# Side-chain changes in a minibinder against a Shouchella PepSY domain-containing protein

The surface that the binder covers on its target, a PepSY domain-containing protein from Shouchella, consists of strands bordered by loops and helical segments. It is rich in aspartate and glutamate, with a few lysines and arginines among them. The binder is a 79-residue minibinder that meets this surface with two helices.

Target sequence: MKKLQVTLASTFMVMALMACNQDNNGNNDNAPEQEADLGTEQGQGADSSEDLNNADIQVDMETAVSEFENAYPDASISSIELEAERGTWQYEIQGLDDEKEYEIIVDAKTQEVTKEREEALDANDAGGVERQEDALDMDNIIDPQEAVDIALSEAEGAISSWKLEKDDQVTYYEVTVTNAGNDYDIKLDATNGEVLGTDRDD

Starting binder sequence: LEEQLARAFAEMIRLKYEAKKIKKKIKQVFKNVPPDGEAKAKAEKEIAKLKEEYRLVKKELKRARRKYHQLKLKIAALQ

Predicted structure:
Amino acid sequence: MKKLQVTLASTFMVMALMACNQDNNGNNDNAPEQEADLGTEQGQGADSSEDLNNADIQVDMETAVSEFENAYPDASISSIELEAERGTWQYEIQGLDDEKEYEIIVDAKTQEVTKEREEALDANDAGGVERQEDALDMDNIIDPQEAVDIALSEAEGAISSWKLEKDDQVTYYEVTVTNAGNDYDIKLDATNGEVLGTDRDD
Amino acid sequence: LEEQLARAFAEMIRLKYEAKKIKKKIKQVFKNVPPDGEAKAKAEKEIAKLKEEYRLVKKELKRARRKYHQLKLKIAALQ
């Protein structure tokens, strides 16, 4: 009851705020319906276009994680995102130690690594404070493919990205499904696949 | 304290929405990048600007999440 009550209250406030935001002052990158292109049943590997399910992914998440660990062996990973940029699928991995935050990009086909950014943490976040709150526990999470499959049971469309991160002690996936120019963000508990919420950008 | 929690939650949600809006704009600019020339260079500068804006908003979002979490802990400790 108390968990459900808190969950309902939080969900209700989120949905209420989202509805207000839907009225929405310029959230509209309405490229009018550009090509959430479902029409590719003949879809030869051209889905470097926008759909992860048809993308040429040669690098799995665990390999991308290893690249971050090689680059920054004393840091903890705080988020992982897989998305397309200009038709190229890439992992964006953020992490931190007690003093700094870091970001690398790993090409999901070639495994090429770019050290994108290093910067000092603000004083209030340093000394392990942000690290303790944001570091992911990678050992007990479902595979990204399972998260994608669950999201597709909630919404039809192309998988345009997924992100793994932690908030309020909960490690979660956020999977973005795009259909007819609308993005549906499905938030899942990363440990068991439970749908935590669905957010629609319209 | 409950008032502060609600405001912190609202700020967190506002910043998440702002970050999504910037990321969508980045994708839109990428979609329209000309193949070469001065217009390509201008588009790449716009993308770099938007990526920096995105990073700053994500940084503020982290701060807002932390504030929200700290308020939740404070309220729980009063139980």

All structures, and all gains, losses and neutral effects, are computed rather than measured. Each candidate is made from the running best, initially the starting binder, and is compared with it. Changes always refer to binder residues.

## 1. Arg66Tyr

Arg66, on binder helix 2, forms a salt bridge with target Asp125. Binding under Arg66Tyr is predicted to be impaired, and the change is dropped.

The tyrosine finds no lasting partner. The binder repositions, bringing its Lys24 to the backbone of target Asp202 and its Arg65 to target Asp167, but these contacts apparently do not make up for the lost charge pair.

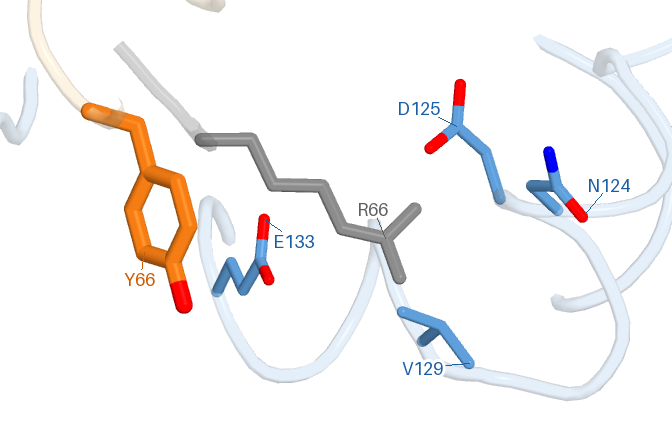
Arg66Tyr, with the old side chain in gray, the new one in orange, and target Asn124, Asp125, Val129 and Glu133 in blue. Dashes in these pictures mark polar contacts in a single prediction; the discussion ignores those that don't recur across predictions.

## 2. Ala6Gly/Arg55Asp/Lys62Met

Binder Ala6, on helix 1, has no regular partner. On helix 2, Arg55 pairs with target Glu119 while lying against the similarly charged Arg117, and Lys62 pairs with target Glu101 and Glu130. The modelled complex is likely far looser than with the running best, so the candidate is set aside.

No reliable placement emerges. Removing two cations and adding a carboxylate opposite an acidic surface is a plausible cause, though glycine may also destabilize the helix.

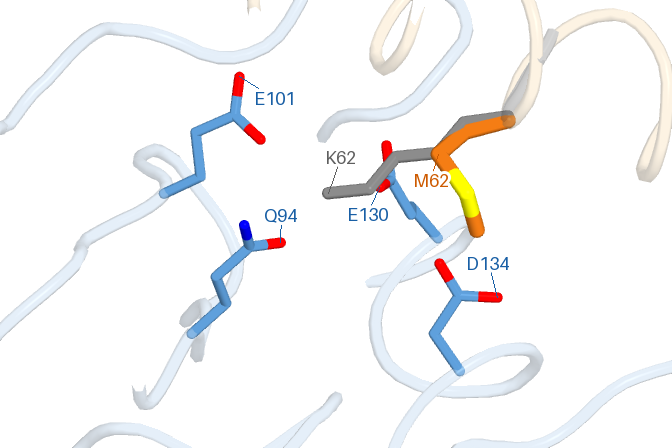
Lys62Met, with the variant superposed on the earlier pose, beside target Gln94, Glu101, Glu130 and Asp134.

## 3. Lys72Tyr

Lys72, late in binder helix 2, makes a salt bridge with target Asp168. The variant's predicted engagement with the target fades, and lysine stays.

The binder moves and the tyrosine holds no consistent contact, suggesting that a neutral ring cannot replace a cation beside this acidic loop.

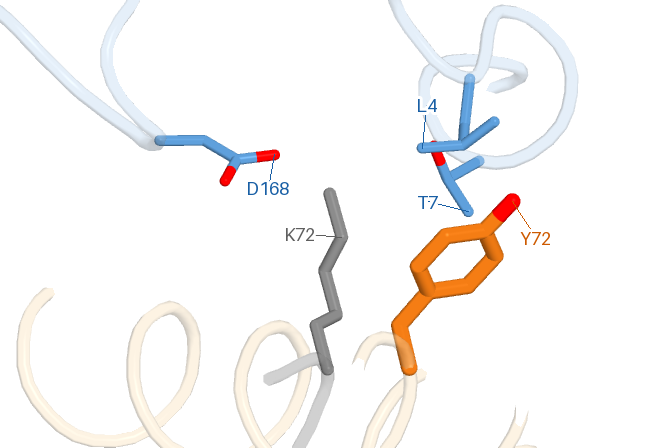
Lys72Tyr with target Leu4, Thr7 and Asp168.

## 4. Lys72Arg

The same binder lysine, paired with target Asp168, now becomes arginine. This is best regarded as a neutral change for predicted binding, and it is not adopted.

Arginine keeps the salt bridge, while binder His69 transfers its hydrogen bond from target Asp168 to Asp167 as the binder resettles. Charge seems to matter more at position 72 than the group that carries it.

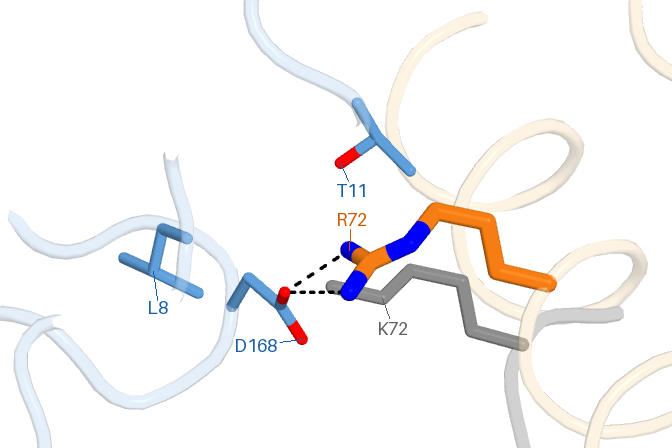
Lys72Arg with target Leu8, Thr11 and Asp168.

## 5. Lys16Arg/Lys59Tyr/Arg65Val

Binder Lys16, on helix 1, pairs with target Glu174. On helix 2, Lys59 pairs with target Glu119, and Arg65 bridges to target Glu165 and hydrogen-bonds to Tyr172. Taken together, the changes appear to strongly disfavor computed binding and are discarded.

The binder's position becomes uncertain. Tyrosine and valine cannot sustain the helix 2 salt bridges, which may explain the decline, but no single change can be blamed.

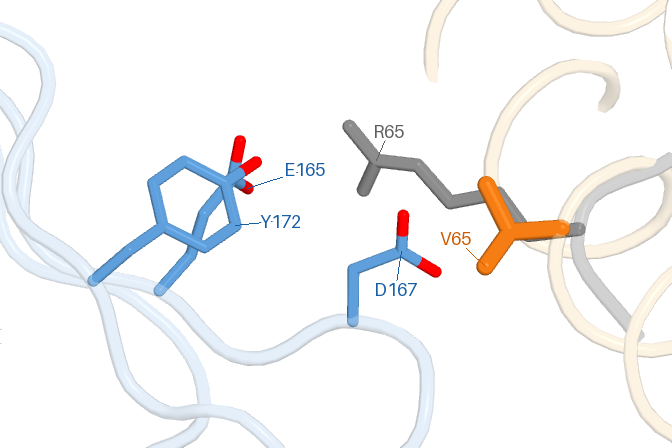
Arg65Val, with the variant overlaid on the earlier pose, beside target Glu165, Asp167 and Tyr172.

## 6. Arg63His

Arg63, on binder helix 2, forms a salt bridge with target Asp122. With histidine swapped in, the candidate is expected to bind much like the running best, which is retained.

In an adjusted pose, the histidine hydrogen-bonds to target Asp125, perhaps offsetting the lost bridge.

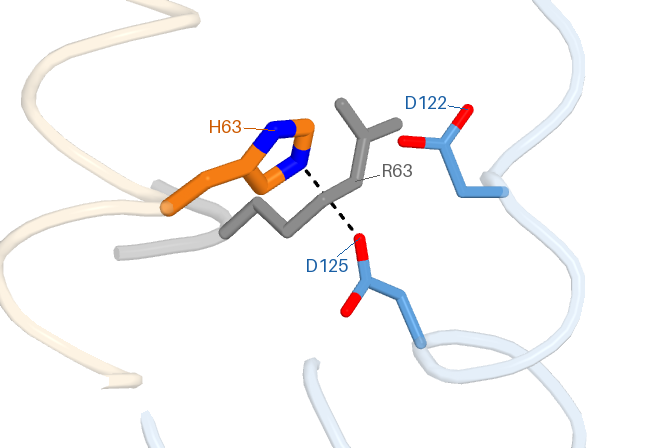
Arg63His with target Asp122 and Asp125.

## 7. Gln28Leu

Gln28, on binder helix 1, makes no sustained contact with the target. Predicted binding under Gln28Leu is preserved, and the running best stands.

Although the binder moves, leucine is likewise unengaged, so this position probably contributes little to the interface.

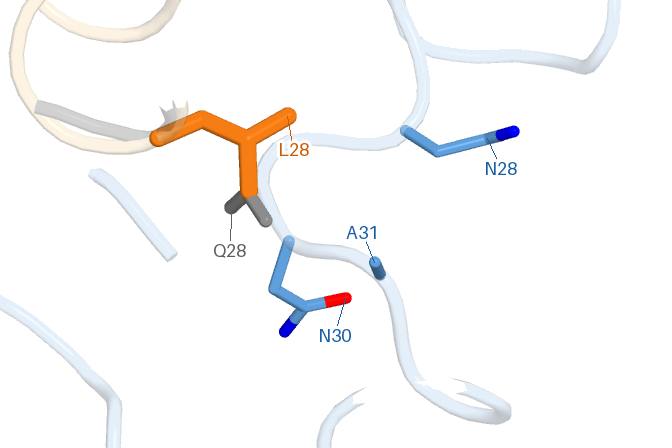
Gln28Leu, with the previous binder superposed on the new pose, beside target Asn28, Asn30 and Ala31.

## 8. Lys58Tyr

Lys58, on binder helix 2, sits close to another positive charge, target Lys163. The modelled complex bearing Lys58Tyr is likely tighter, and this candidate becomes the running best.

The tyrosine rests against target Glu165 and hydrogen-bonds to it. The binder also realigns, adding salt bridges from its Lys27 to target Asp183 and from its Arg65 to target Asp167. Relief of local repulsion, combined with a ring that offers both packing and a hydroxyl, probably underlies the gain.

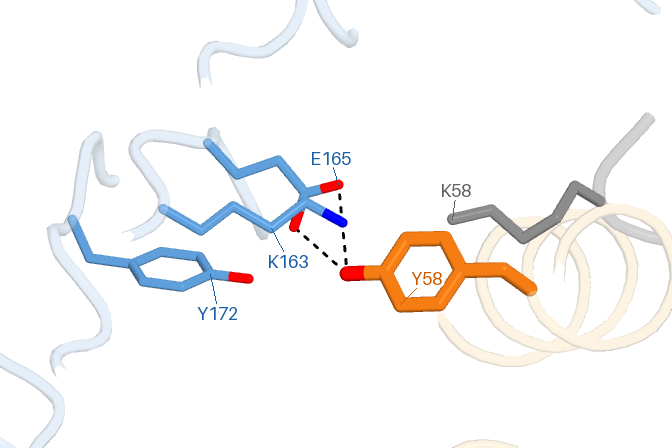
Lys58Tyr with target Lys163, Glu165 and Tyr172.

## 9. Tyr17Val/Lys20Tyr/Arg63Asn

On binder helix 1, Tyr17 has no stable partner and Lys20 bridges target Asp185 and Asp199. Binder Arg63 now pairs with target Asp122 and Asp125. The variant's predicted engagement fades sharply, and it is not kept.

No dependable complex is obtained. Losing two cations that each serve a pair of aspartates is a reasonable explanation, although the individual effects are unresolved.

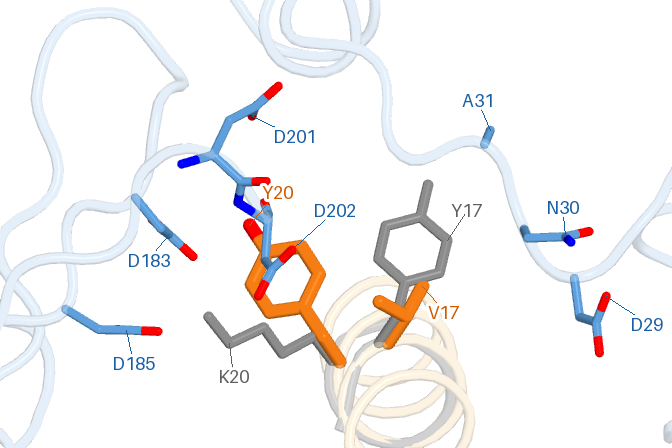
Lys20Tyr and Tyr17Val, overlaid on the earlier pose, with target Asp29, Asn30, Ala31, Asp183, Asp185, Asp201 and Asp202.

## 10. Tyr17Ile/Lys20Arg/Lys23Tyr

These changes all fall on binder helix 1, where Tyr17 is unengaged, Lys20 pairs with target Asp185 and Asp199, and Lys23 pairs with target Glu81 and Glu83. The combination amounts to a large downgrade in predicted binding and is rejected.

The binder again cannot be placed with confidence. Loss of charge at position 23 may be responsible, but arginine could also fit poorly at 20, or the β-branched isoleucine at 17.

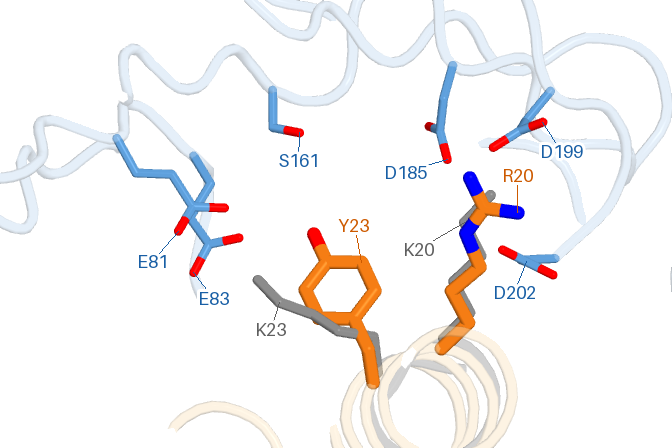
Lys20Arg and Lys23Tyr, superposed on the earlier pose, with target Glu81, Glu83, Ser161, Asp185, Asp199 and Asp202.

## 11. Tyr17Phe

This change removes the hydroxyl from binder Tyr17, which lacks a persistent target contact. Taken on its own, it appears neutral for computed binding, and tyrosine remains.

Phenylalanine finds no partner either, suggesting that the hydroxyl is dispensable in this background.

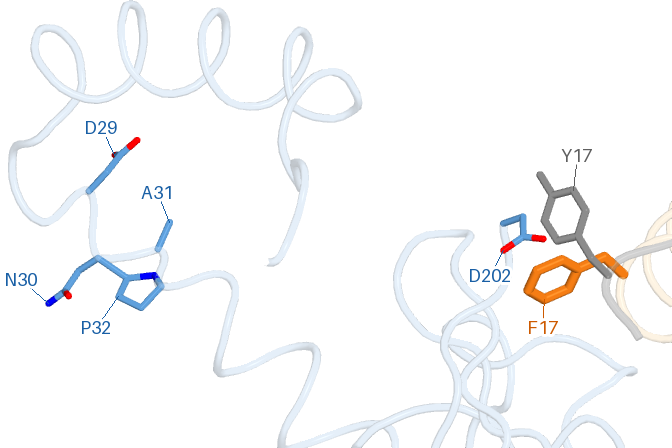
Tyr17Phe with target Asp29, Asn30, Ala31, Pro32 and Asp202.

## 12. His69Lys

His69, on binder helix 2, hydrogen-bonds to target Asp167 and leans on Asp168. Swapping in lysine yields a binder predicted to be weaker, so histidine is kept.

The binder reorients, and the lysine lies against target Asp168 and forms a salt bridge with it. These contacts do not readily explain the decline, though the lost hydrogen bond may contribute.

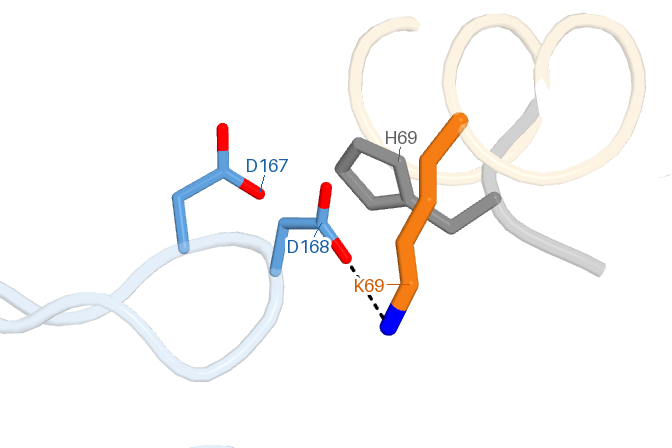
His69Lys with target Asp167 and Asp168.

## 13. Tyr17Arg

Binder Tyr17, still without a regular partner, is replaced by a cation. Binding under Tyr17Arg is predicted to be preserved, leaving the running best unchanged.

The arginine gains a salt bridge with target Asp199, but in the altered pose binder Lys27 loses its bridge to target Asp183. The two effects may cancel.

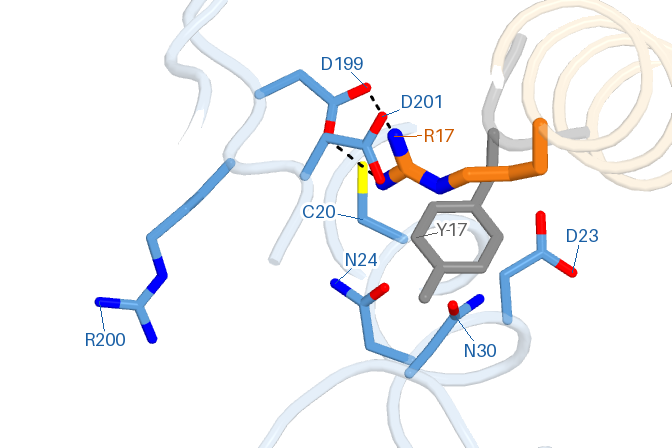
Tyr17Arg with target Cys20, Asp23, Asn24, Asn30, Asp199, Arg200 and Asp201.

## 14. Met12Lys

Met12, on binder helix 1, does not consistently touch the target. The complex bearing Met12Lys is predicted to be tighter, and the change joins Lys58Tyr in the running best.

The lysine reaches target Asp167, and as the binder resettles, its Lys16 gains a bridge to target Glu165, its Lys20 gains one to target Glu174, and its Tyr68 meets target Asp168. Binder Lys59, Lys62 and His69 give up contacts with target Glu101, Asp134 and Asp168, respectively. The added charge pairing along helix 1 presumably outweighs those losses.

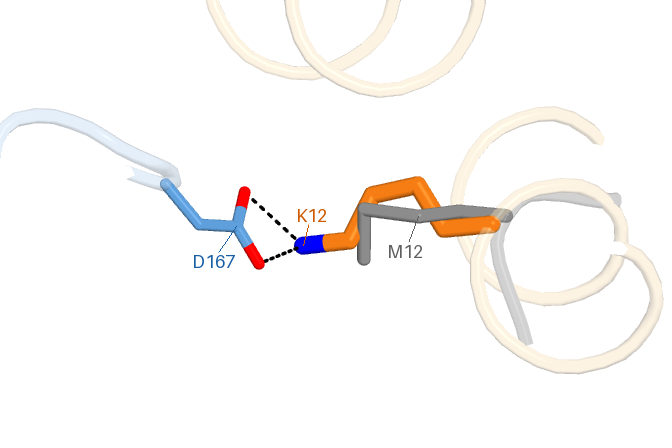
Met12Lys, with the previous binder overlaid on the new pose, beside target Asp167.

## 15. Lys16Tyr/Phe30Leu/Lys62Arg

On binder helix 1, Lys16 bridges target Glu165 and Glu174, and Phe30 lies against target Glu85 and Arg86. On helix 2, Lys62 pairs with target Glu130. The variant's predicted engagement intensifies, and all three changes are carried forward.

Binder Tyr16 hydrogen-bonds to target Glu174 and rests against both it and Lys187, while binder Leu30 keeps the phenylalanine's partners. Binder Arg62 hydrogen-bonds to target Gln94 and pairs with Asp134. In the new arrangement, binder Tyr17 engages target Asp199 and binder Lys59 recovers target Glu101. Tyrosine may suit the mixed charges opposite position 16, as it seems to at 58, but the gain belongs to the set as a whole.

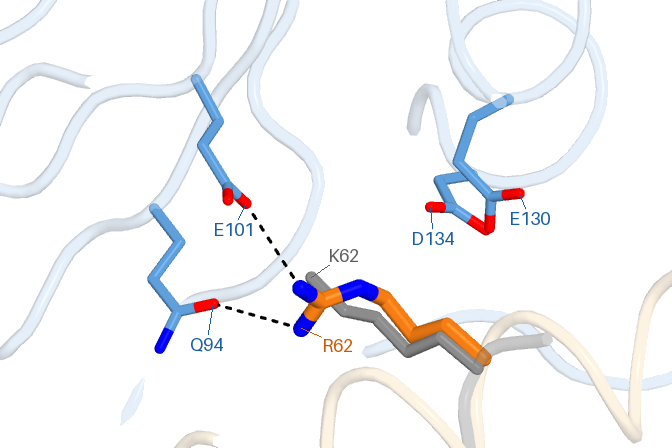
Lys62Arg with target Gln94, Glu101, Glu130 and Asp134.

## 16. Lys12Ile/Glu44Lys/Lys72Glu

Binder Lys12 and Lys72 lie against and pair with target Asp167 and Asp168, respectively, while Glu44, on binder helix 2, pairs with target Arg86. The combination is a severe downgrade to predicted binding and is dropped.

Binder Ile12 and Lys44 are left without partners, and Glu72 brings negative charge next to target Asp168. Binder His69 trades a hydrogen bond with target Glu133 for one with Asp168, and binder Leu30 gains a backbone hydrogen bond with target Arg86. The broken charge pairs and new repulsion probably dominate, consistent with the single changes at 12 and 72.

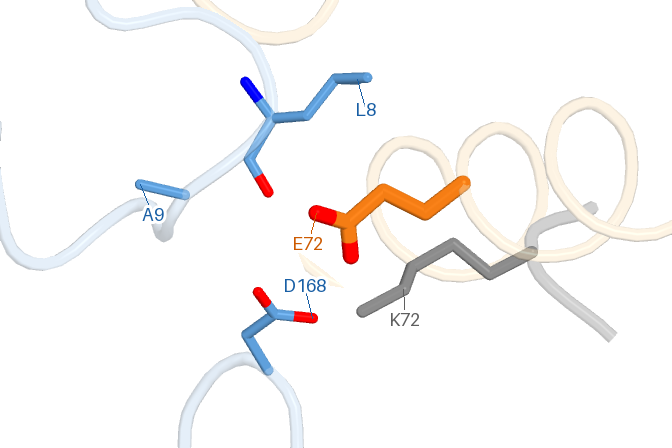
Lys72Glu with target Leu8, Ala9 and Asp168.

## 17. Arg55Tyr/Tyr58Lys/Lys72Arg

Binder Arg55 pairs with target Glu119 beside Arg117, binder Tyr58 lies against and hydrogen-bonds to target Lys163 and Glu165, and binder Lys72 pairs with target Asp168. With these changes swapped in, the binder is expected to end up weaker, and the running best stands.

Binder Tyr55 hydrogen-bonds to target Glu103 and stays against Arg117. Binder Lys58 pairs with target Glu165 but again faces Lys163, and binder Arg72 keeps the existing bridge. As the binder moves, it gains salt bridges at positions 23, 27 and 62 and loses others at 44, 51 and 59. Renewed repulsion at 58 is a likely contributor, given candidate 8, whereas Lys72Arg alone appears neutral and Arg55Tyr is not isolated.

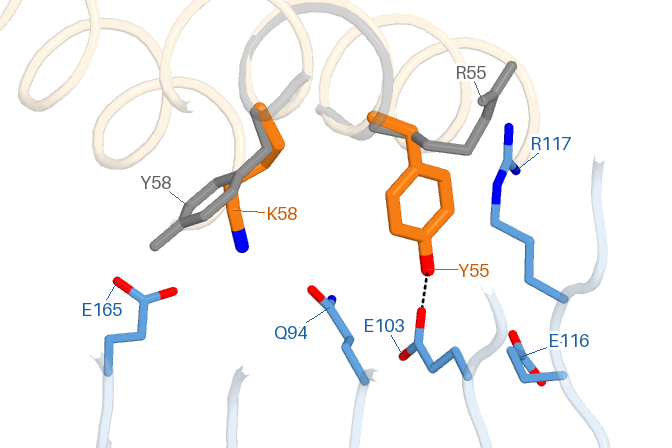
Arg55Tyr and Tyr58Lys, with the previous binder superposed on the new pose, beside target Gln94, Glu103, Glu116, Arg117 and Glu165.

## The overall best design

Candidate 15 is the overall best. It carries Met12Lys/Lys16Tyr/Phe30Leu/Lys58Tyr/Lys62Arg and is predicted to bind far better than the starting binder, through a confidently modelled interface.

Final binder sequence: LEEQLARAFAEKIRLYYEAKKIKKKIKQVLKNVPPDGEAKAKAEKEIAKLKEEYRLVYKELRRARRKYHQLKLKIAALQ

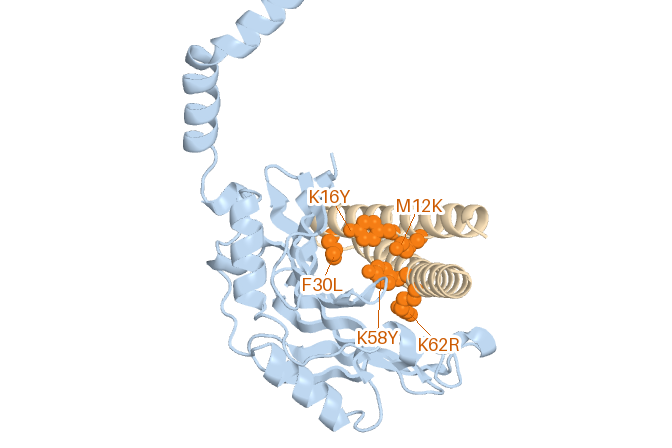
The final complex, with the target in pale blue, the binder in pale orange, and side chains that differ from the start as orange spheres.

## What this target wants from a binder

The predictions favor cations along both helices, each placed opposite target carboxylates. On helix 1, Lys12 meets target Asp167, Lys20 meets target Glu174 and Asp185, and Lys23 meets target Glu81 and Glu83. On helix 2, Arg65 meets target Glu165 and Asp167, Arg66 meets target Asp125 and Glu130, and either lysine or arginine at 72 serves target Asp168. Single changes support the value of charge at 12, 66 and 72; the case for the others rests on modelled contacts and combined changes.

Where the target presents its own cations, other side chains are often favored. Binder position 58, facing target Lys163 and Glu165, prefers tyrosine to lysine. Binder Tyr16 occupies a similar mixed patch, although it is favored only as part of a set with Leu30 and Arg62, and binder Glu44 complements target Arg86. Binder positions 17, 28 and 63 tolerate the single changes tried there.

The predictions argue against tyrosine at 66 or 72, removing several salt bridges at once, and placing an acid beside target Asp168. Extra positive charge is not enough in itself: lysine at binder position 69 and arginine at 17 both form salt bridges, yet the first lowers predicted binding and the second leaves it about the same.